# Fitting a nanobody to glycine cleavage system H protein

How do you grip a surface where greasy side chains sit beside carboxylates? Burying the first is usually favorable, but burying the second costs them their water, and a binder has to offer something in return. That is the problem posed by our target, a bacterial glycine cleavage system H protein.

The target: MRPRWPGPRTTPSGSARCCRVPPAPSGRPASGNVRTVDTPDDLRYSSDHEWVRVEGGTARMGITDYAQDALGDVVFVQLPSAGAAVTAGSSISEVESTKSVSEIYAPVTGTVVEVNDELADQPQHLNEDPYGDGWICVIELADRGEVDRLLDAEGYRKLVDD

Our starting nanobody: QVQLQESGGGLVQAGGSLRLSCAASGYTESVNYMGWYRQAPGKEREFVAAITSNGRTYYADSVKGRFTISRDNAKNTVYLQMNSLKPEDTAVYYCAAFDSSDGSKRYWGQGTQVTVSS

Computed backbone of the complex, before any changes:
Amino acid sequence: MRPRWPGPRTTPSGSARCCRVPPAPSGRPASGNVRTVDTPDDLRYSSDHEWVRVEGGTARMGITDYAQDALGDVVFVQLPSAGAAVTAGSSISEVESTKSVSEIYAPVTGTVVEVNDELADQPQHLNEDPYGDGWICVIELADRGEVDRLLDAEGYRKLVDD
Amino acid sequence: QVQLQESGGGLVQAGGSLRLSCAASGYTESVNYMGWYRQAPGKEREFVAAITSNGRTYYADSVKGRFTISRDNAKNTVYLQMNSLKPEDTAVYYCAAFDSSDGSKRYWGQGTQVTVSS
Repeated sequence: MRPRWPGPRTTPSGSARCCRVPPAPSGRPASGNVRTVDTPDDLRYSSDHEWVRVEGGTARMGITDYAQDALGDVVFVQLPSAGAAVTAGSSISEVESTKSVSEIYAPVTGTVVEVNDELADQPQHLNEDPYGDGWICVIELADRGEVDRLLDAEGYRKLVDD
Repeated sequence: QVQLQESGGGLVQAGGSLRLSCAASGYTESVNYMGWYRQAPGKEREFVAAITSNGRTYYADSVKGRFTISRDNAKNTVYLQMNSLKPEDTAVYYCAAFDSSDGSKRYWGQGTQVTVSS
């Protein structure tokens, strides 16, 4: 995903109580424009804000929580076609939000074997559940070594915190 | 191929209202989104509003509460009701249609000018 991202956001340092669970429903009077980005430890990441979950000989992919937050409300997802050959770093999809249009890049080389067709009608899954229901496609890996060259969660957190 | 024709633009005073229409024709059976974008002189085209074939709507923050998108599925026409217009709403308004069957291709109309005077 080639970004039109705003610059990095920082969380307030040092003094915040650690709770992400707000108290009672009367909630948050001032907007929480500052949020903690979720970066699951068991995934691999591209520098273009795609995540990868390896499942045997396949890689499931989508966009990160950082990416969906920077995009805003997603209104449209161009899905790749099942059977398509993709090359790491090439554009495979396009996402449009209320703020911007962004390309999504293949994090690995292979063949698309499954596509999340629900995103055509429910693009908000990219916002609401980027690591679950917001998956985009599954790629049958041509070169398993490409996954080893992706960032781990610590490396990705350093990328988005700069 | 999808063709889009906008209408309803014009000059209106601040606080006034306009209703834009966009009629789609051609091979429209796989169009699953229609929407509106606008471009002011010297600025990038920006999203305004969209509606899906099942009626879900989306709005840019700058127009929420003032603009309402609706669709007549039988006519493949979308409408943008623009209320409480401000000079900042002055732009060329473009209709767009999104076709899921062709890799989610986006089609554009020619645009209609909206000018909001103070």

No affinity has been measured here: every structure and binding outcome is a prediction. Numbering runs sequentially along each chain, with no antibody scheme, and CDR1, CDR2 and CDR3 are the nanobody's binding loops. Each variant carries replacements in the binder and is compared with its parent, the best design so far.

## Asn32→Ile, Tyr58→Arg, Tyr59→Asn, Ser104→Glu

We begin with a parent that cannot be placed reliably on the target, so we cannot say what these residues, spread across all three loops, touch. According to the prediction, the variant binds worse. Its position is also uncertain, leaving no contacts to explain why.

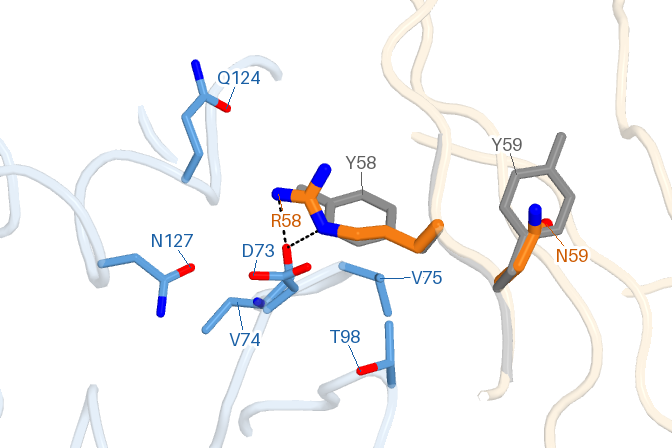
Tyr58→Arg and Tyr59→Asn, overlaid near target Asp73, Val75 and Thr98, with old side chains gray, new ones orange and target residues blue. In every panel, a dashed line is a polar contact in that particular model; the text counts only contacts that most of the models share.

## Tyr33→Phe, Arg56→Lys, Phe98→Val, Arg106→Asn

Again we change all three loops, at positions without known partners. Predicted binding trails that of the parent. A hydroxyl, an aromatic ring and a positive charge go together, and with no dependable structure we cannot separate their effects.

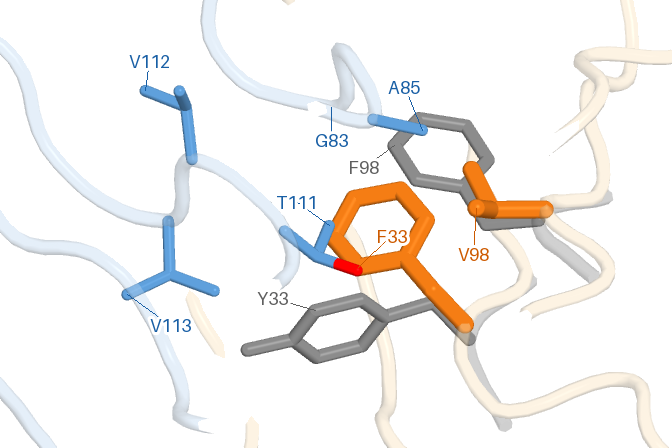
Tyr33→Phe and Phe98→Val, with target Gly83, Ala85 and Val112.

## Ser104→Gly

Now we remove just one small CDR3 side chain, its contacts unknown. This is expected to weaken binding. Glycine frees the backbone, but here no definite binding mode emerges.

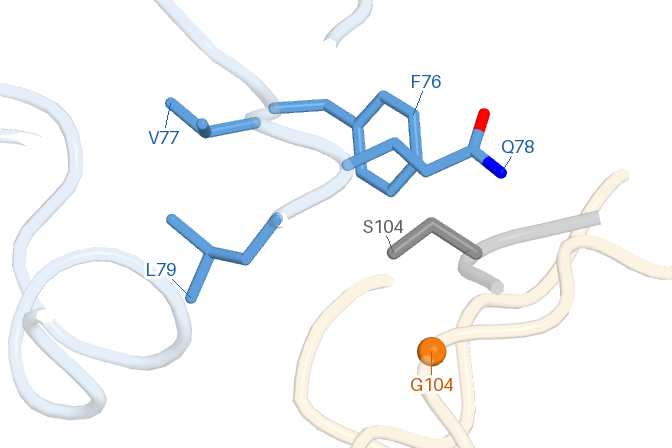
Ser104→Gly, with target Phe76, Val77, Gln78 and Leu79.

## Phe98→Pro, Gly103→Asp

Both residues lie in CDR3, still without assignable contacts. Grafting the pair onto the parent loosens its predicted grip. Both replacements restrict the backbone, but the complex is too uncertain to tell whether that matters.

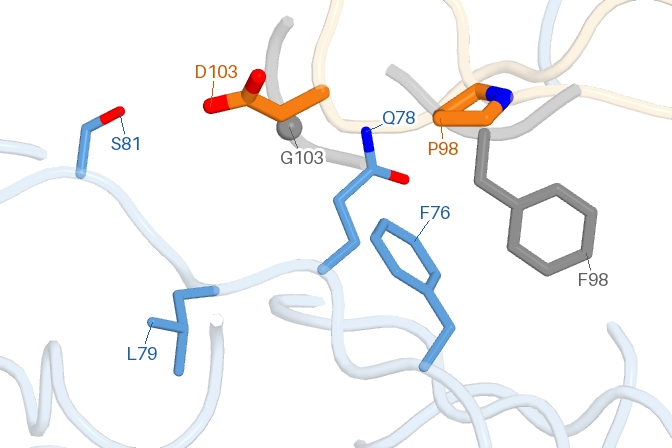
Phe98→Pro and Gly103→Asp, with target Phe76, Gln78 and Leu79.

## Tyr58→Arg, Tyr59→Asn

Next we revisit the CDR2 tyrosines on their own, with no partners established. With this pair engineered in, the target is expected to find the nanobody a looser partner. The placement stays unresolved, but we learn that the pair is unfavorable even without its earlier companions.

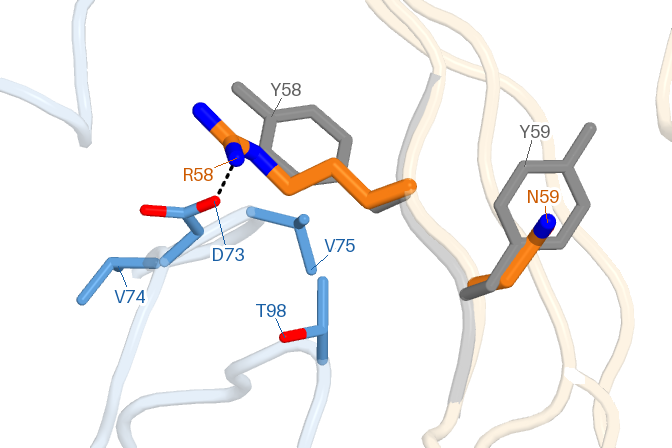
Tyr58→Arg and Tyr59→Asn, with target Asp73, Val74, Val75 and Thr98.

## Tyr33→Val, Tyr59→Ser, Ser104→Tyr, Arg106→Gln

Here we take rings from CDR1 and CDR2, add one to CDR3 and remove a charge, all at positions with unknown contacts. Against the parent, the variant ranks lower for predicted binding. No trustworthy interface appears to explain it.

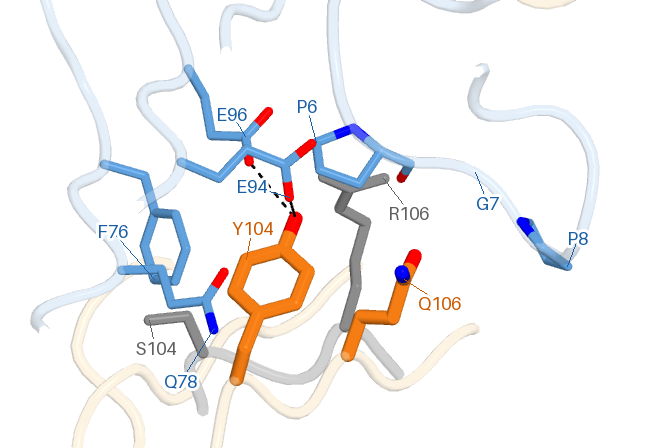
Ser104→Tyr and Arg106→Gln, with target Phe76, Gln78, Glu94 and Glu96.

## Tyr58→Met, Tyr59→Leu, Phe98→Trp, Ser104→Leu

These replacements make CDR2 and CDR3 greasier, again at residues we cannot place. The prediction has the variant binding worse than the parent. This added hydrophobic surface finds no definite home on the target.

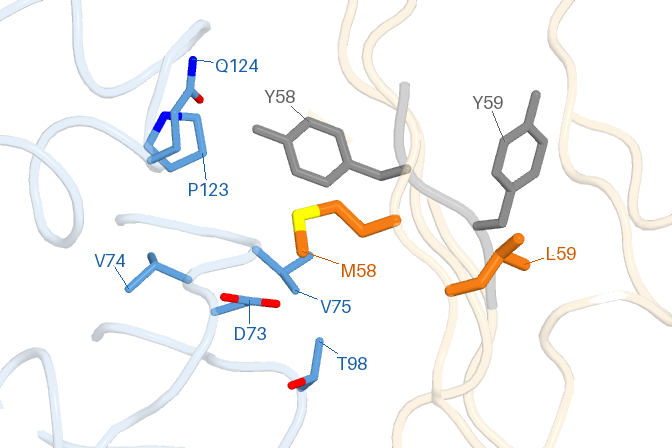
Tyr58→Met and Tyr59→Leu, with target Val75, Thr98 and Pro123.

## Tyr33→Arg, Tyr58→Glu, Tyr59→Trp, Phe98→Trp

Now four aromatic residues with undetermined contacts become charges or larger rings. Computed binding falls short of the parent's. The geometry remains uncertain, so the cause does too.

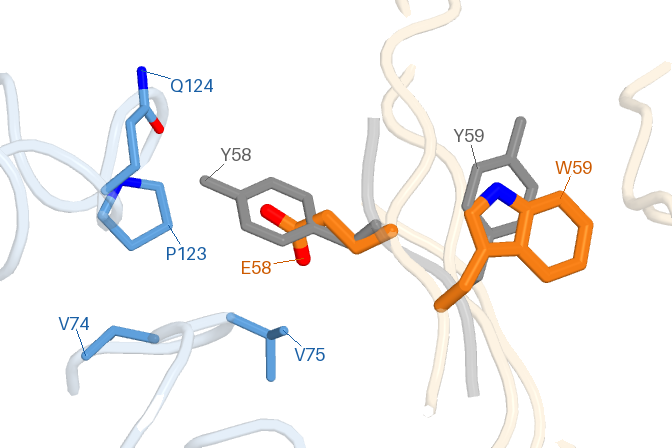
Tyr58→Glu and Tyr59→Trp, with target Val75, Pro123 and Gln124.

## Tyr33→Asn

We exchange a CDR1 ring, its partners unknown, for a short amide. This is expected to improve binding, and the variant becomes our parent.

We can now place the nanobody, with Asn33 just grazing the target's Val75 and Pro123. Such light contact hardly explains the gain. Perhaps a compact polar residue lets the surrounding loops settle. Phenylalanine, valine and arginine did not achieve that, although each came with other replacements.

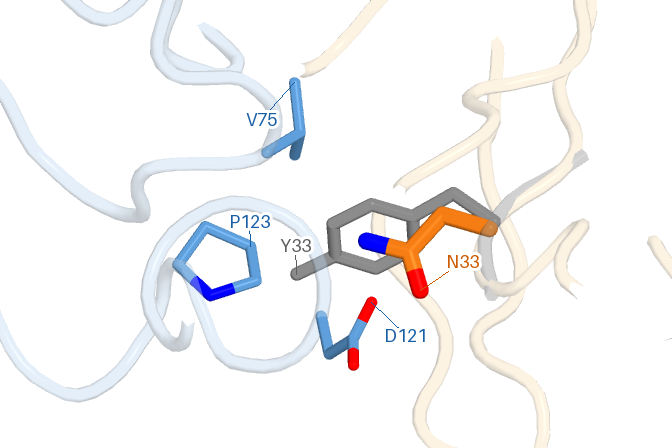
Tyr33→Asn, with target Val75, Asp121 and Pro123.

## Arg106→Ser

In the new parent, Arg106 of CDR3 forms a salt bridge with the target's Glu96. Putting serine there greatly loosens the predicted grip, and the complex no longer has a reliable arrangement. Serine has neither arginine's reach nor its charge, so we have probably removed an anchor.

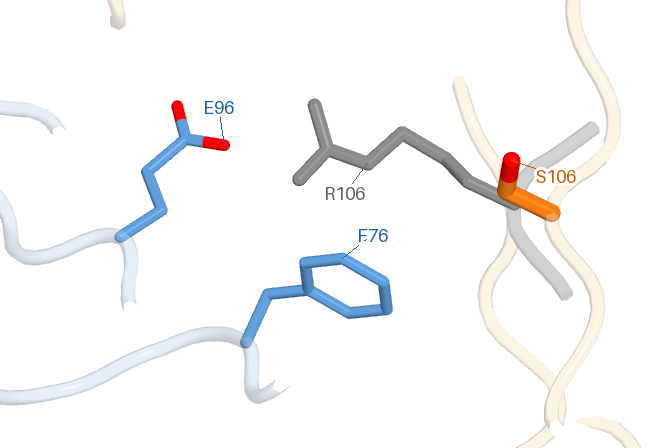
Arg106→Ser, with target Phe76 and Glu96.

## Asn33→Ser, Tyr58→Glu

Asn33 brushes the target's Val75 and Pro123, while Tyr58 in CDR2 rests against its Asp73 and Val75. With both replaced, the target is expected to find a much looser partner, and the placement becomes uncertain. Glutamate sacrifices the ring and could bring like charges together at target Asp73, but Ser33 may share the blame.

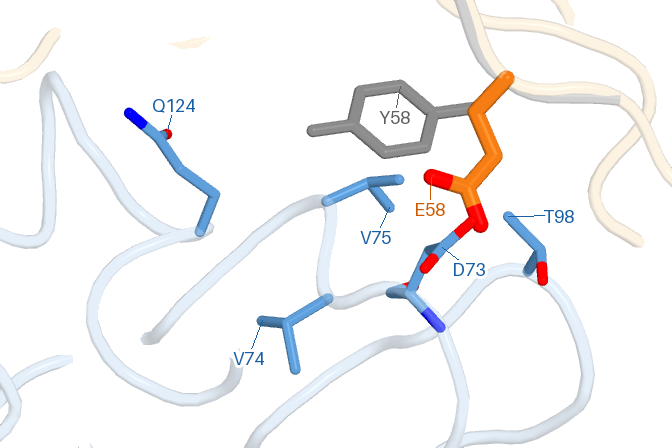
Tyr58→Glu, with target Asp73, Val75 and Thr98.

## Arg106→Gln

We return to the arginine paired with the target's Glu96, this time offering a fairly long, neutral side chain. The variant ranks far below the parent in predicted binding, with no settled position. Glutamine can donate hydrogen bonds, yet it fares like serine. Together they suggest that this site needs arginine's charge, its full reach, or both.

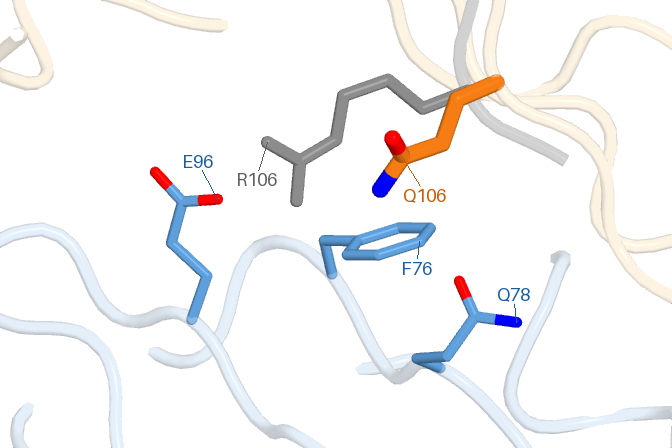
Arg106→Gln, with target Phe76, Gln78 and Glu96.

## Thr52→Ser, Ser104→Gly

Thr52 in CDR2 has no lasting contact, and Ser104 skims the target strand from Phe76 through Leu79. According to the prediction, the variant binds far better, so we carry both replacements forward.

The nanobody shifts. Ser52 still has no steady partner, and Gly104 lightly touches target Phe76, Val77, Gln78 and Ala120. The gains come elsewhere: binder Asn32 hydrogen-bonds to the backbone of target Asp121, binder Ser100 packs against that same aspartate, and Arg106 gains a salt bridge to target Glu94.

Trimming side chains may allow a better seating. But remember that Ser104→Gly alone was unfavorable in the starting design. Its effect may depend on Asn33 or Ser52, or Ser52 may be responsible for the gain.

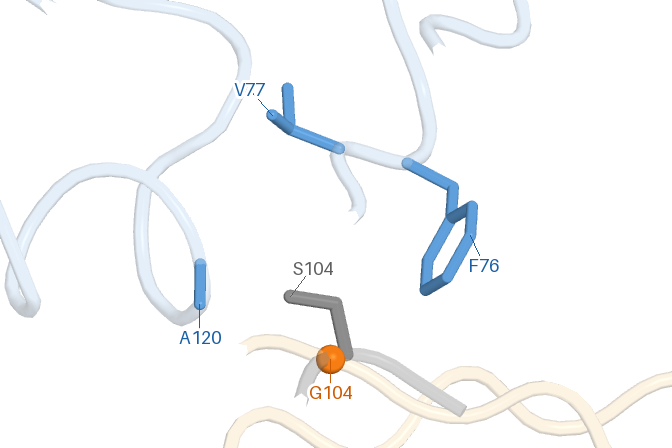
Ser104→Gly, with target Phe76, Val77 and Ala120.

## Asn32→Pro, Ser100→Asn

Asn32 in CDR1 bonds to the target's Asp121 backbone, and Ser100 in CDR3 lies against its Ala120 and Asp121. Modelled binding for the variant lags far behind the parent's.

Pro32 makes no steady contact, and Asn100 keeps only Ala120. As the binder moves, its Asn33 trades a backbone hydrogen bond at target Val75 for one at Ala120. Proline cannot donate a hydrogen bond, and asparagine may crowd serine's niche. Either could contribute.

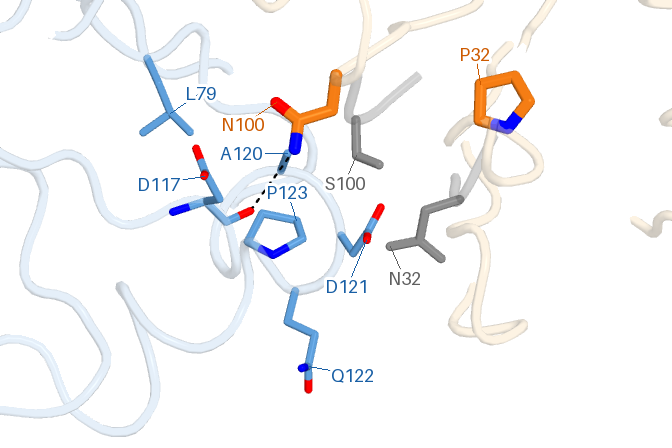
Asn32→Pro and Ser100→Asn, with target Ala120, Asp121 and Pro123.

## Arg56→Lys, Tyr58→Phe, Gly104→Ser, Lys105→Ser

In CDR2, Arg56 lies against the target's Gln124 and pairs with its Glu128, while Tyr58 covers its Asp73, Val75 and Thr98. In CDR3, Gly104 and Lys105 make only glancing contacts around target Phe76. Together, the replacements are expected to weaken binding greatly.

Lys56 keeps Gln124 but loses the salt bridge, Phe58 sits on target Val74 and Val75, and Ser105 has no steady partner. Ser104 actually gains contacts, packing against target Phe76 and Gln78 and bonding to the Val77 backbone. The binder shifts, with its Ser53 now bonding to target Asp121 and its Asn32 packing against target Ala120. However, Asn32's hydrogen bond and Ser100's packing disappear. The new contacts apparently do not repay the old ones, even though the replacements look mostly mild.

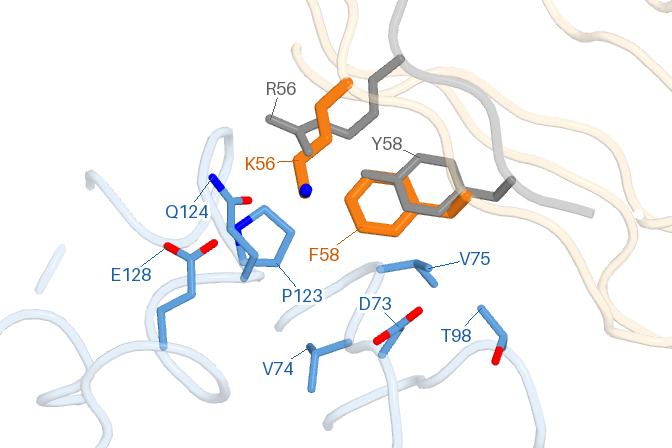
Tyr58→Phe and Arg56→Lys, with target Val75, Thr98, Gln124 and Glu128.

## Ser100→Asp

Ser100 nestles against the target's Ala120 and Asp121. Introducing aspartate alone sharply loosens the predicted grip.

Asp100 only grazes Ala120. The binder also loses Asn32's bond to the Asp121 backbone and Arg106's bridge to target Glu94. Repulsion from Asp121 is plausible, but neutral asparagine also lost that contact in the earlier double replacement, so size may matter as well as charge.

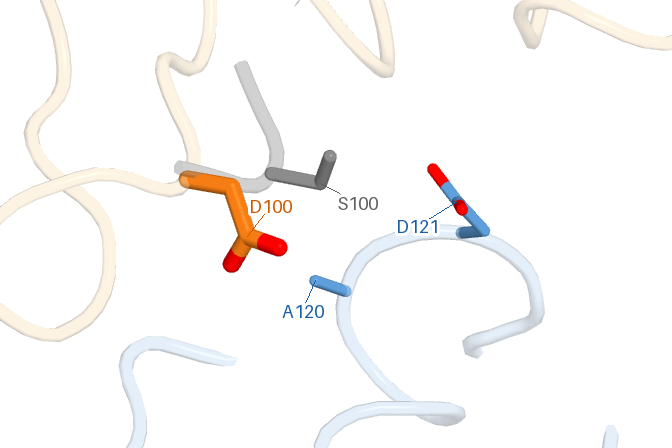
Ser100→Asp, with target Ala120 and Asp121.

## Val31→Ile, Ser53→Arg, Asn54→Asp, Lys105→Ser

Val31 in CDR1, and Ser53 and Asn54 in CDR2, have no persistent contacts, while Lys105 brushes the target's Phe76. With these replacements, the target is expected to find a tighter partner, and this becomes our parent.

The first three positions still lack steady partners, and Ser105 still brushes Phe76. The binder's framework Phe47 even loses its packing against target Val75. The contacts do not explain the gain, and we cannot credit any one replacement.

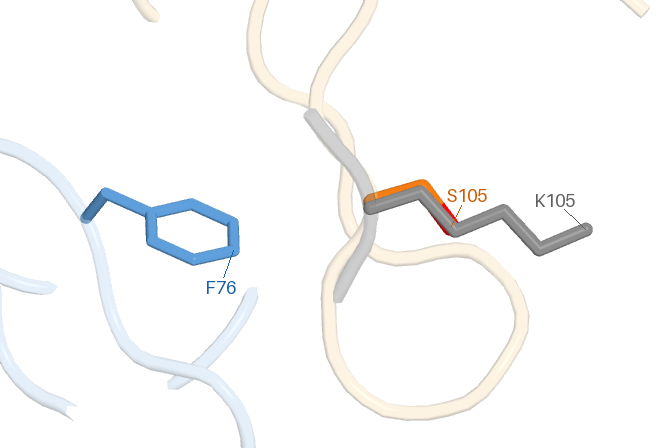
Lys105→Ser, with target Phe76.

## Tyr58→His, Phe98→Leu, Gly103→Met, Gly104→Met

Tyr58 covers the target's Asp73, Val75 and Thr98, and Phe98 lies against its Val75 and Phe76. Both CDR3 glycines hydrogen-bond through their backbones to target Gln78, and Gly103 also pairs with the target's Leu79 backbone. Against the parent, the variant ranks far lower for predicted binding.

It has no reliable placement. Methionines may obstruct the close backbone approach, while histidine and leucine offer less packing surface, but we cannot separate these effects.

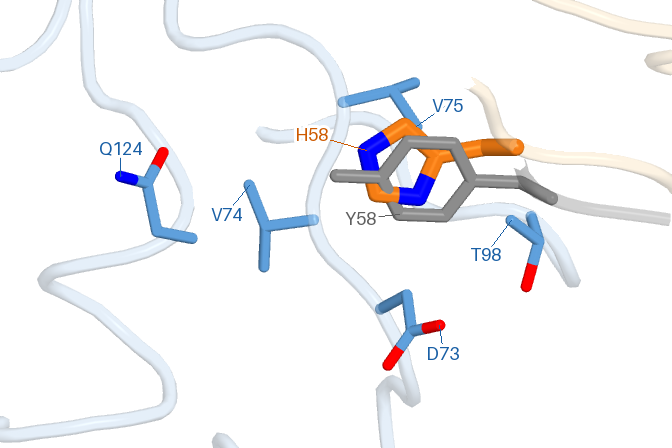
Tyr58→His, with target Asp73, Val75 and Thr98.

## The resulting design

Our best design carries Val31→Ile, Tyr33→Asn, Thr52→Ser, Ser53→Arg, Asn54→Asp, Ser104→Gly and Lys105→Ser. It is predicted to bind far better than the start, with a confidently modelled interface.

Its sequence: QVQLQESGGGLVQAGGSLRLSCAASGYTESINNMGWYRQAPGKEREFVAAISRDGRTYYADSVKGRFTISRDNAKNTVYLQMNSLKPEDTAVYYCAAFDSSDGGSRYWGQGTQVTVSS

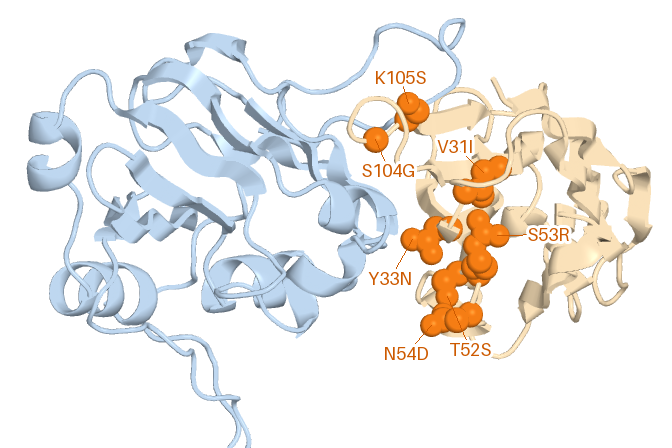
The whole final complex, with the target pale blue, the binder pale orange and side chains that differ from the start as orange spheres.

## What this target wants

The predictions favor aromatic packing on the target's greasy strand, with binder Tyr58 and Phe98 over Val75 and Phe76. Beside it, they favor arginine at binder position 106, lying against target Pro6 and Phe76 and pairing with Glu94 and Glu96.

They favor compact polar residues nearby: binder Asn32 and Asn33 bond to the target backbone at Asp121 and Val75, respectively, and Ser100 fits against target Ala120 and Asp121. Binder residues 102 to 104 hold target Gln78 through their backbones, which glycines at 103 and 104 probably make easier.

Around the edge, binder Arg56 meets target Gln124. The framework helps too, though we never vary it: binder Tyr37, Glu44, Phe47 and Trp108 meet target Glu96, Arg2, Thr98 and Pro6, respectively.

The clearest predicted warnings, from single replacements, are against a neutral residue at 106, an acid at 100 and a return to tyrosine at 33. Combined replacements argue more tentatively against proline at 32, bulk at 103 and 104, and giving up Tyr58 or Phe98.